Q: The target is a DUF1492 domain-containing protein from Ruminococcus, possibly just one domain of it: MQQNSQSGQYYADYLSCISDPHIYAVMKCIYVQKLTQEQTAEQLCISPSTVYRVHKVGCRTINEIIQGGVQNGK

The starting binder is this nanobody: QVQLVESGGGLVQAGGSLRLSCAASGSISSVSFMGWYRQAPGKQRDFLAVINSRGRTDYADSVKGRFTISRDNAKNTAYLQMNSLKVEDTAVYYCAASEKDTGEGTYWGQGTQVTVSS

Here is the predicted structure of the unmutated complex.
Amino acid sequence: MQQNSQSGQYYADYLSCISDPHIYAVMKCIYVQKLTQEQTAEQLCISPSTVYRVHKVGCRTINEIIQGGVQNGK
Amino acid sequence: QVQLVESGGGLVQAGGSLRLSCAASGSISSVSFMGWYRQAPGKQRDFLAVINSRGRTDYADSVKGRFTISRDNAKNTAYLQMNSLKVEDTAVYYCAASEKDTGEGTYWGQGTQVTVSS
Repeated sequence: MQQNSQSGQYYADYLSCISDPHIYAVMKCIYVQKLTQEQTAEQLCISPSTVYRVHKVGCRTINEIIQGGVQNGK
Repeated sequence: QVQLVESGGGLVQAGGSLRLSCAASGSISSVSFMGWYRQAPGKQRDFLAVINSRGRTDYADSVKGRFTISRDNAKNTAYLQMNSLKVEDTAVYYCAASEKDTGEGTYWGQGTQVTVSS
């Protein structure tokens, strides 16, 4: 599934939906701090391939939450 | 599997400080990131802070400057130092840990209650 039409602000806005600390850290670097994946790897002291995989999981997590919706009155 | 046990919660007056601990045991070589979250009654769970095994940290804006996350890798323990506590900091505080190479498999502690009284 191509995600090129979604803005980085979209993922930054939904970052609070991520409960895993590894995914949270990577996604915040990319979408809030606006770092490249290579810069994220350097800042977090993890491999670029780990950043790539974790970033994909983070995007999938947010997309699934949005598709599933949160029905808690807001 | 990794087990997390939080400690250090309790009752504290506003303006006070409290230090939470989260001890990890089990297959700890699989743990890369540890974090702290909290949930107040009727609210969504909030991210507070994260630290990895290399000591890199990040914080929610709401607690930056008041809370400090740290980690003692020899003890496999993460800490949350909470200063200048406010009544709004009252919540159950949860420790979390991530598996090393993926975002799959988040481990959670049982939570520790922090109550800040005026």

With residues numbered sequentially along each chain, how does it sit?

A: Structures and binding outcomes here are all computed, not measured. The binder lies against a mostly helical surface. Its CDR1 residue F33 rests on target P21, H22, A25, L44 and I46. CDR2 meets the target's E42 to C45 stretch and K28, while CDR3 hydrogen-bonds to target D20 and H22. Framework residues Y37 and W108 touch target S19, and F47 touches target Y24. Each design is compared with the parent, the best one so far.

Q: With the swaps D58G and T102S, would the binder hold the target more firmly?

A: No, less firmly, by prediction. Binder D58 in CDR2 forms a salt bridge with target K28, while T102 in CDR3 only grazes target V54. Glycine leaves no side chain to meet the lysine, a plausible cost, but the design has no reliable pose to confirm it.

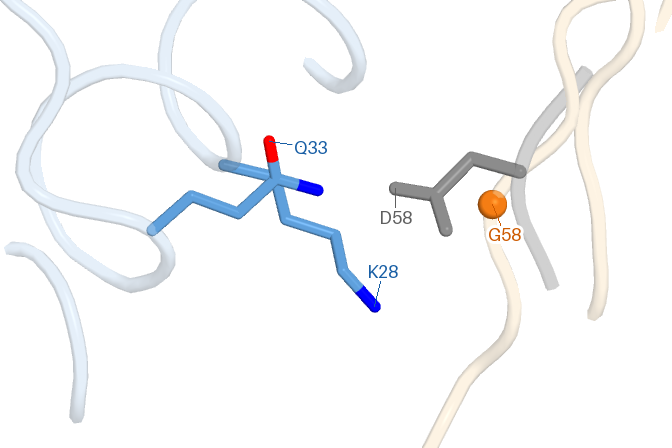
D58G near target K28 and Q33, with the old side chain gray, the new one orange and target residues blue. Throughout, dashed lines are the polar contacts of just the one model drawn; some don't hold up in repeat predictions, and the text doesn't count them.

Q: If we introduce F33Y and G103M, should we expect an improvement?

A: No, expect a steep decline. Tyrosine adds a hydroxyl to binder F33's largely nonpolar contact patch, and methionine adds bulk where CDR3 skims target D20 and I23. Either might crowd the interface, though no dependable pose emerges.

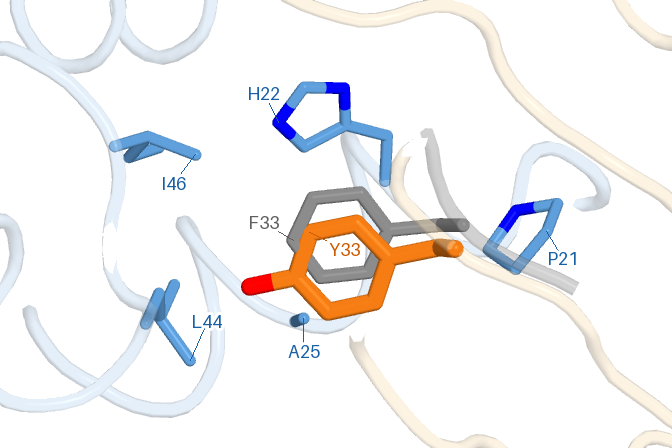
F33Y among target P21, H22, A25, L44 and I46.

Q: Would G35E and S98A make binding worse or better?

A: Much worse, the prediction says. Binder G35 in CDR1 lies just beside target P21, perhaps leaving little room for a charged side chain. In CDR3, alanine lacks the hydroxyl with which S98 can hydrogen-bond to target D20 and the H22 backbone. The new pose is uncertain.

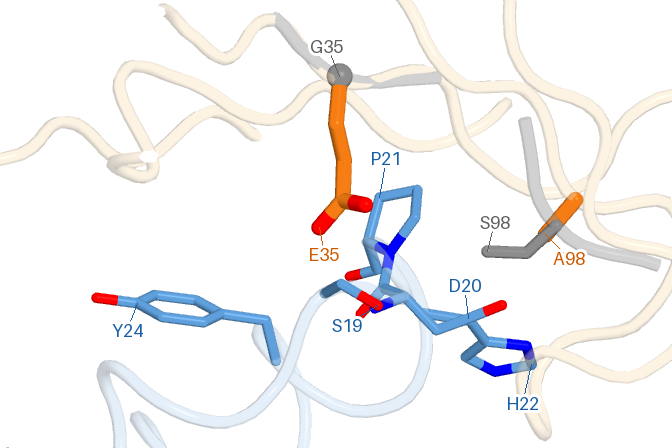
S98A and G35E laid onto the parent's pose, near target S19, D20, P21, H22 and Y24.

Q: What would you expect from S98K with E104D?

A: Far weaker binding, likely, and no settled pose. Lysine could in principle pair with target D20, but it may be too long for the serine's niche. The other swap shortens a CDR3 side chain that hardly reaches target R60.

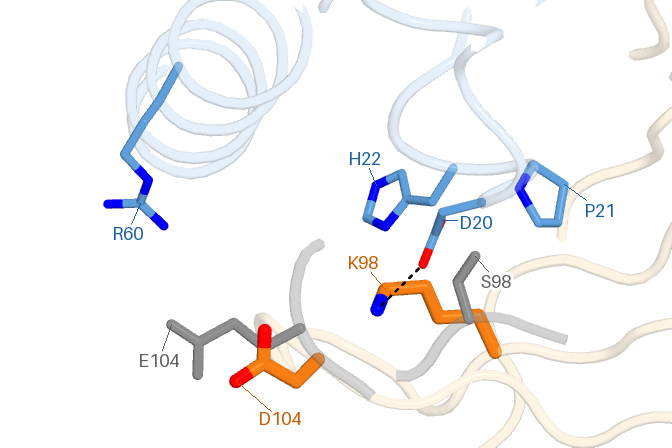
S98K and E104D with target D20, P21, H22 and R60.

Q: Would the grip be firmer with N52V and R54E, both in CDR2?

A: No, it is predicted to loosen. Binder N52 hydrogen-bonds to the backbone of target L44, which a valine side chain cannot do. Binder R54 leans on target C45, and glutamate reverses its charge. Without a trustworthy pose, the cause stays open.

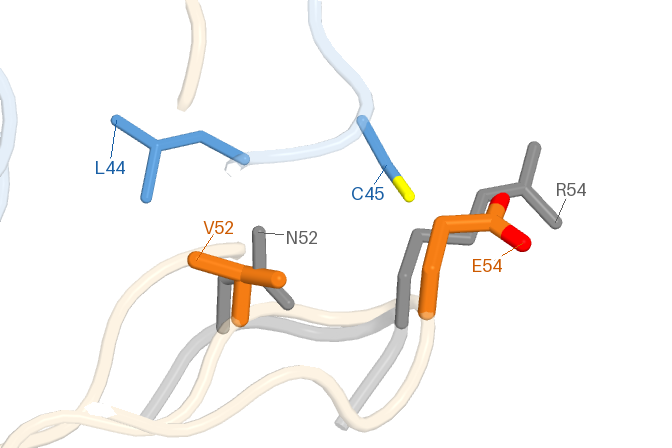
R54E and N52V beside target L44 and C45.

Q: Should we expect a gain from F33L and N52F?

A: No, expect a large decline. Leucine offers less surface than binder F33's ring, while phenylalanine at 52 adds bulk and gives up the bond to target L44. Both could disturb the same patch, but the pose is unresolved.

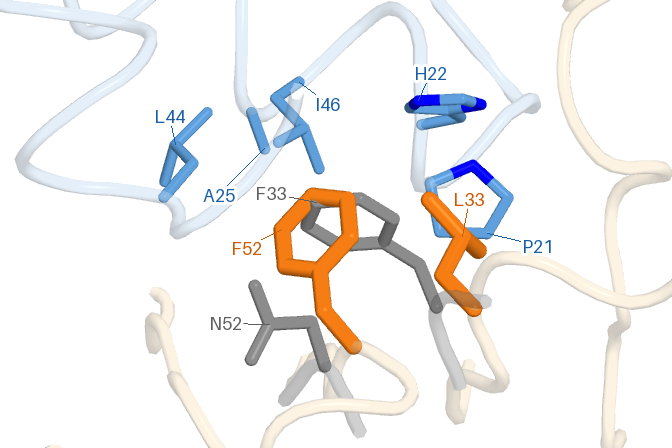
F33L and N52F with target P21, H22, A25, L44 and I46.

Q: Is the binder better or worse with R56S and D58G?

A: Far worse, as modelled, with no clear pose. Binder R56 in CDR2 hydrogen-bonds to the backbones of target E42 and Q43 and lies against Q43 and L44. Serine is probably too short for that, and glycine again removes the pairing with target K28.

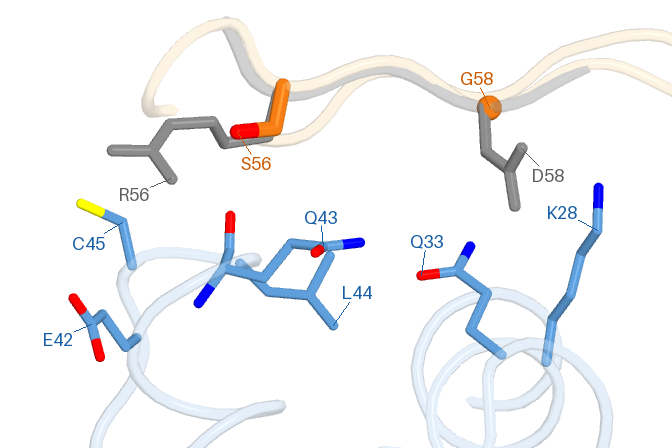
R56S and D58G laid onto the parent's pose, near target K28, Q33, E42, Q43, L44 and C45.

Q: What should happen with V50Y and Y59H in CDR2?

A: Expect much stronger binding, and this design becomes the parent. Binder V50 touches target P21, whereas tyrosine reaches target A25 and L44, plausibly filling nonpolar space that valine leaves open. The gain comes despite two lost backbone hydrogen bonds, from binder 59 to target K28 and from binder D101 to target R53. This design alone cannot separate the swaps.

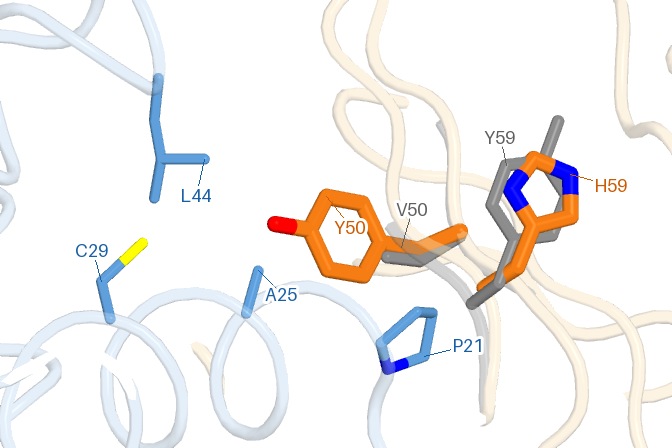
V50Y and Y59H with target P21, A25, C29 and L44.

Q: Would A97P and T106V in CDR3 tighten the hold?

A: No, the predicted hold is far looser. Valine matches threonine's shape but has no hydroxyl, so binder 106 loses its hydrogen bond to target D20 and touches S19 instead. Proline, like alanine, only brushes target P21, but may distort the loop. Binder S98 loses its bond to the target H22 backbone, and a new salt bridge from binder D101 to target R53 evidently does not compensate.

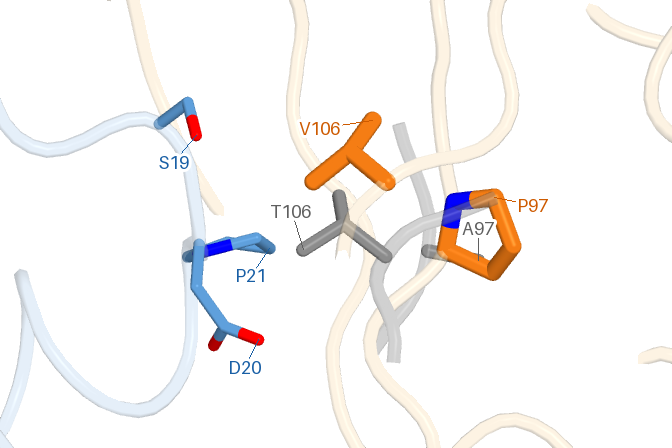
T106V and A97P near target S19, D20 and P21.

Q: If we introduce G35F and R56L, should binding improve?

A: No, expect a sharp drop. A ring at binder 35 might collide with target P21, and leucine cannot make R56's hydrogen bonds to the target E42 and Q43 backbones. No reliable pose shows which matters more.

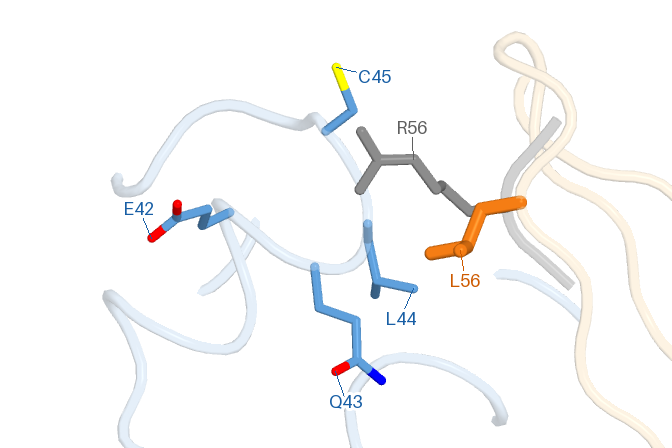
R56L laid onto the parent's pose, beside target E42, Q43, L44 and C45.

Q: Would R54Y and S98K hurt or help?

A: They hurt badly in the prediction, and leave the pose uncertain. Tyrosine puts a rigid ring where binder R54 meets target C45. Lysine again displaces the serine bonded to target D20 and H22, which hints that 98 needs a small polar residue, though it never changes alone.

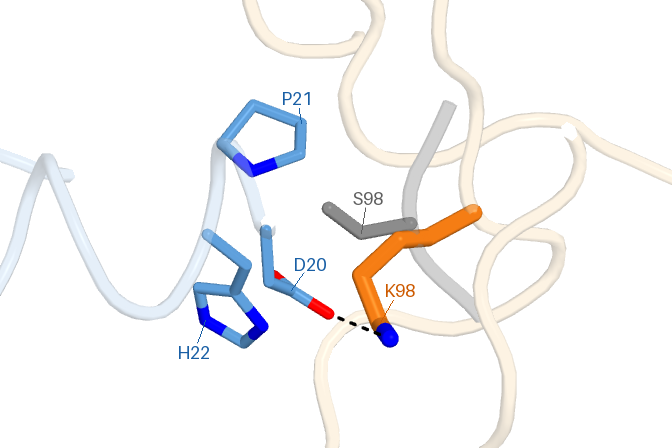
S98K near target D20, P21 and H22.

Q: What would you expect from Y50V and E104S?

A: Much weaker binding, probably. Binder 50 retreats from target A25 and L44 to P21, and binder D58 loses a hydrogen bond that it makes to target Q33 in the parent. Since binder 104 has no lasting contact in either form, this points to the tyrosine as the main source of the earlier gain.

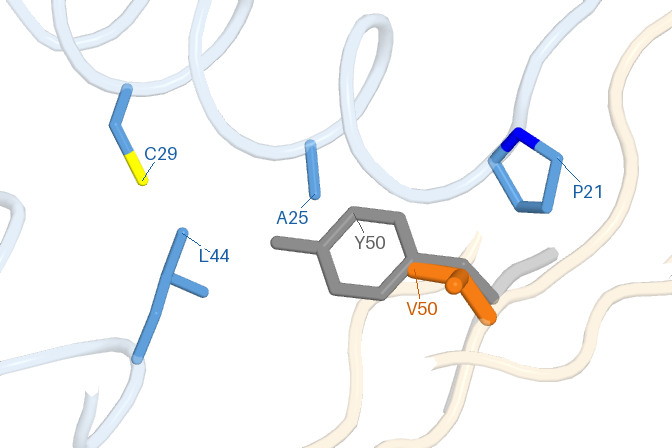
Y50V with target P21, A25, C29 and L44.

Q: Would the binder hold on more firmly with D58E and T106S?

A: No, less firmly, as computed. Glutamate keeps the salt bridge to target K28 but loses the bond to Q33. Serine still touches target D20 but no longer hydrogen-bonds to it. Bonds from binder Y37 and R56 to the target S19 and E42 backbones also vanish, so keeping the same chemical groups seems insufficient when the geometry shifts.

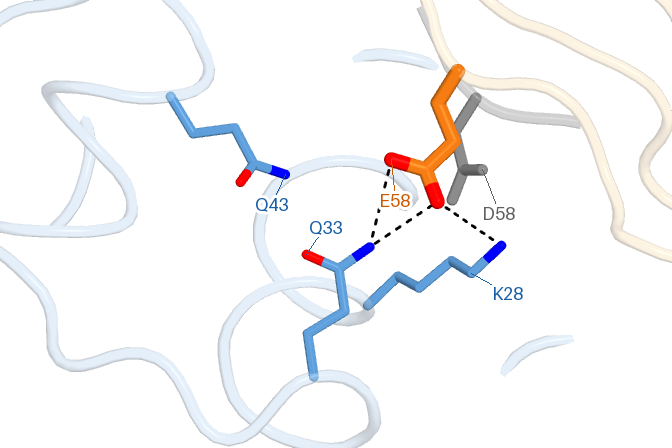
D58E near target K28, Q33 and Q43.

Q: Should we expect Y50E and G105Q to improve things?

A: No, expect a large decline. Glutamate replaces the ring against target A25 and L44 with a charge, which is probably costly to bury. Glutamine enlarges a CDR3 glycine at the edge of target D20. The pose is too uncertain to check either idea.

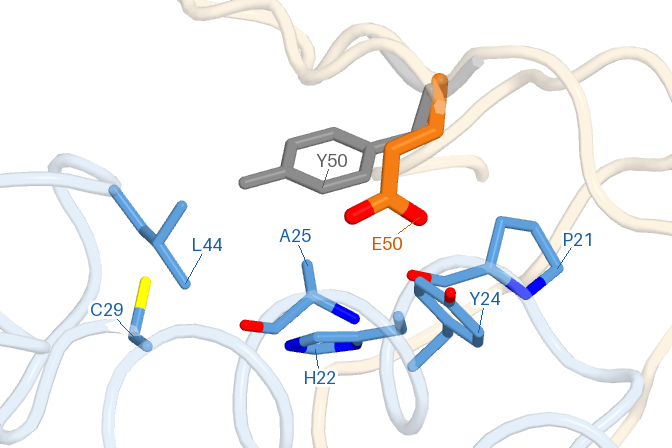
Y50E laid onto the parent's pose, among target P21, H22, Y24, A25, C29 and L44.

Q: Do N52K and H59R make binding worse or better?

A: Far worse, by prediction. Lysine moves binder 52's backbone partner from target L44 to C45, and also touches C45 and I46. Meanwhile binder R54 loses C45, and binder Y37 and R56 lose their bonds to target S19 and E42, so the longer side chain may be displacing its neighbors. Arginine at 59, like histidine, scarcely meets target K28.

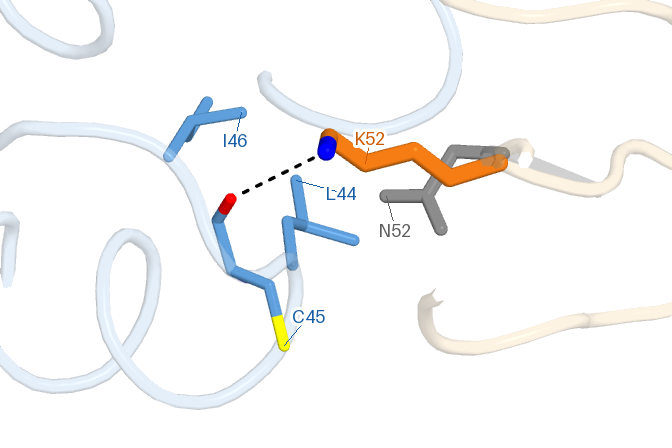
N52K beside target L44, C45 and I46.

Q: What would you expect from R54A and D58I?

A: Stronger binding, probably, so both swaps enter the parent. Alanine still touches target C45. Isoleucine gives up the salt bridge to target K28 and the bond to Q33, but nestles against A25, K28 and L44. Binder Y50 gains target P21 and H22, and Y37 gains P21, while F33 lets go of P21, A25 and L44. Nonpolar packing at 58 may be worth more than the charge pair, though the swaps share the credit.

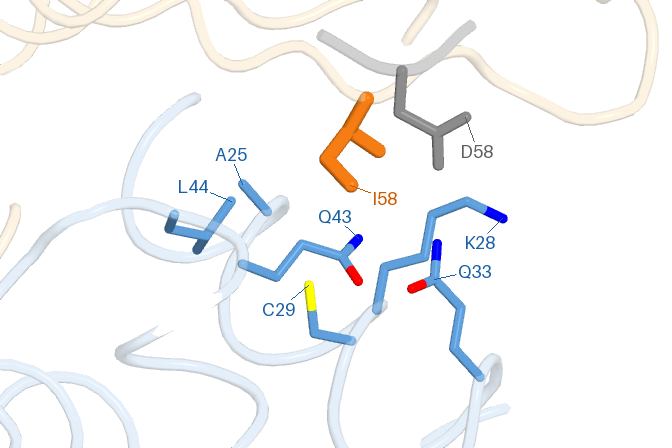
D58I among target A25, K28, C29, Q33, Q43 and L44.

Q: Would the hold be firmer with I28T and H59Y?

A: Yes, it is predicted to be firmer, and both swaps are kept. Returning binder 59 to tyrosine restores its backbone hydrogen bond to target K28, perhaps by positioning the main chain better. Binder 28 in CDR1 has no lasting target contact either way, so the contacts cannot explain any part it plays.

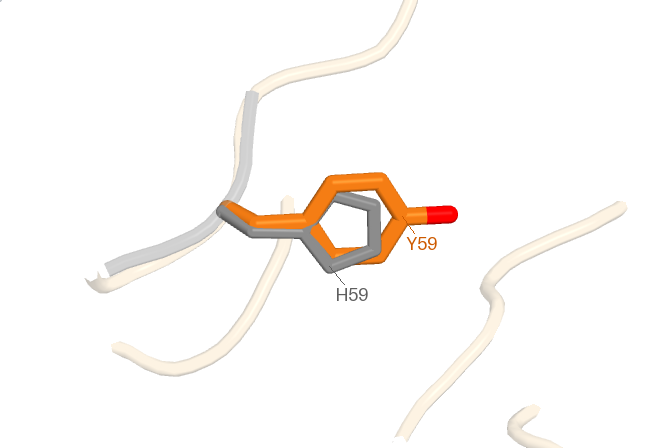
H59Y, with no target residue close enough to be drawn.

Q: Which design comes out best overall?

A: That last one, with a confidently modelled interface and far better predicted binding than the start. It carries I28T, V50Y, R54A and D58I: QVQLVESGGGLVQAGGSLRLSCAASGSTSSVSFMGWYRQAPGKQRDFLAYINSAGRTIYADSVKGRFTISRDNAKNTAYLQMNSLKVEDTAVYYCAASEKDTGEGTYWGQGTQVTVSS

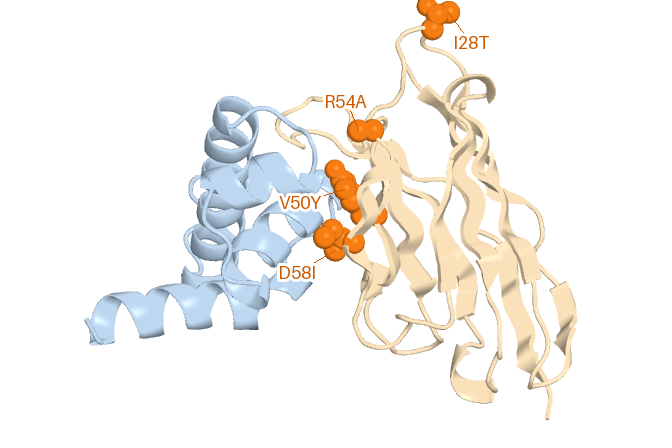
The final complex, with the target pale blue, the binder pale orange and side chains that differ from the start as orange spheres.

Q: What does this target want from a binder?

A: The predictions favor nonpolar cover for target P21, A25 and L44, from a tyrosine ring at binder 50 and isoleucine at 58. Alanine is enough at 54, beside target C45. Framework Y37, F47 and W108 cover target S19, P21 and Y24, and F33 stays against H22.

Around that core they favor precisely placed hydrogen bonds: binder N52 and R56 to the target's E42 to L44 backbone, S98 and T106 to target D20, and the Y59 backbone to target K28. In the final design, binder D61, D101 and E104 also form salt bridges with target K28, R53 and R60, respectively.

They disfavor a small or charged residue at binder 50, glycine at 58, bulk at 35, 52 or 98, and replacing F33, R56 or T106. Because the swaps come in pairs, often without a reliable pose, each of these cautions remains an inference.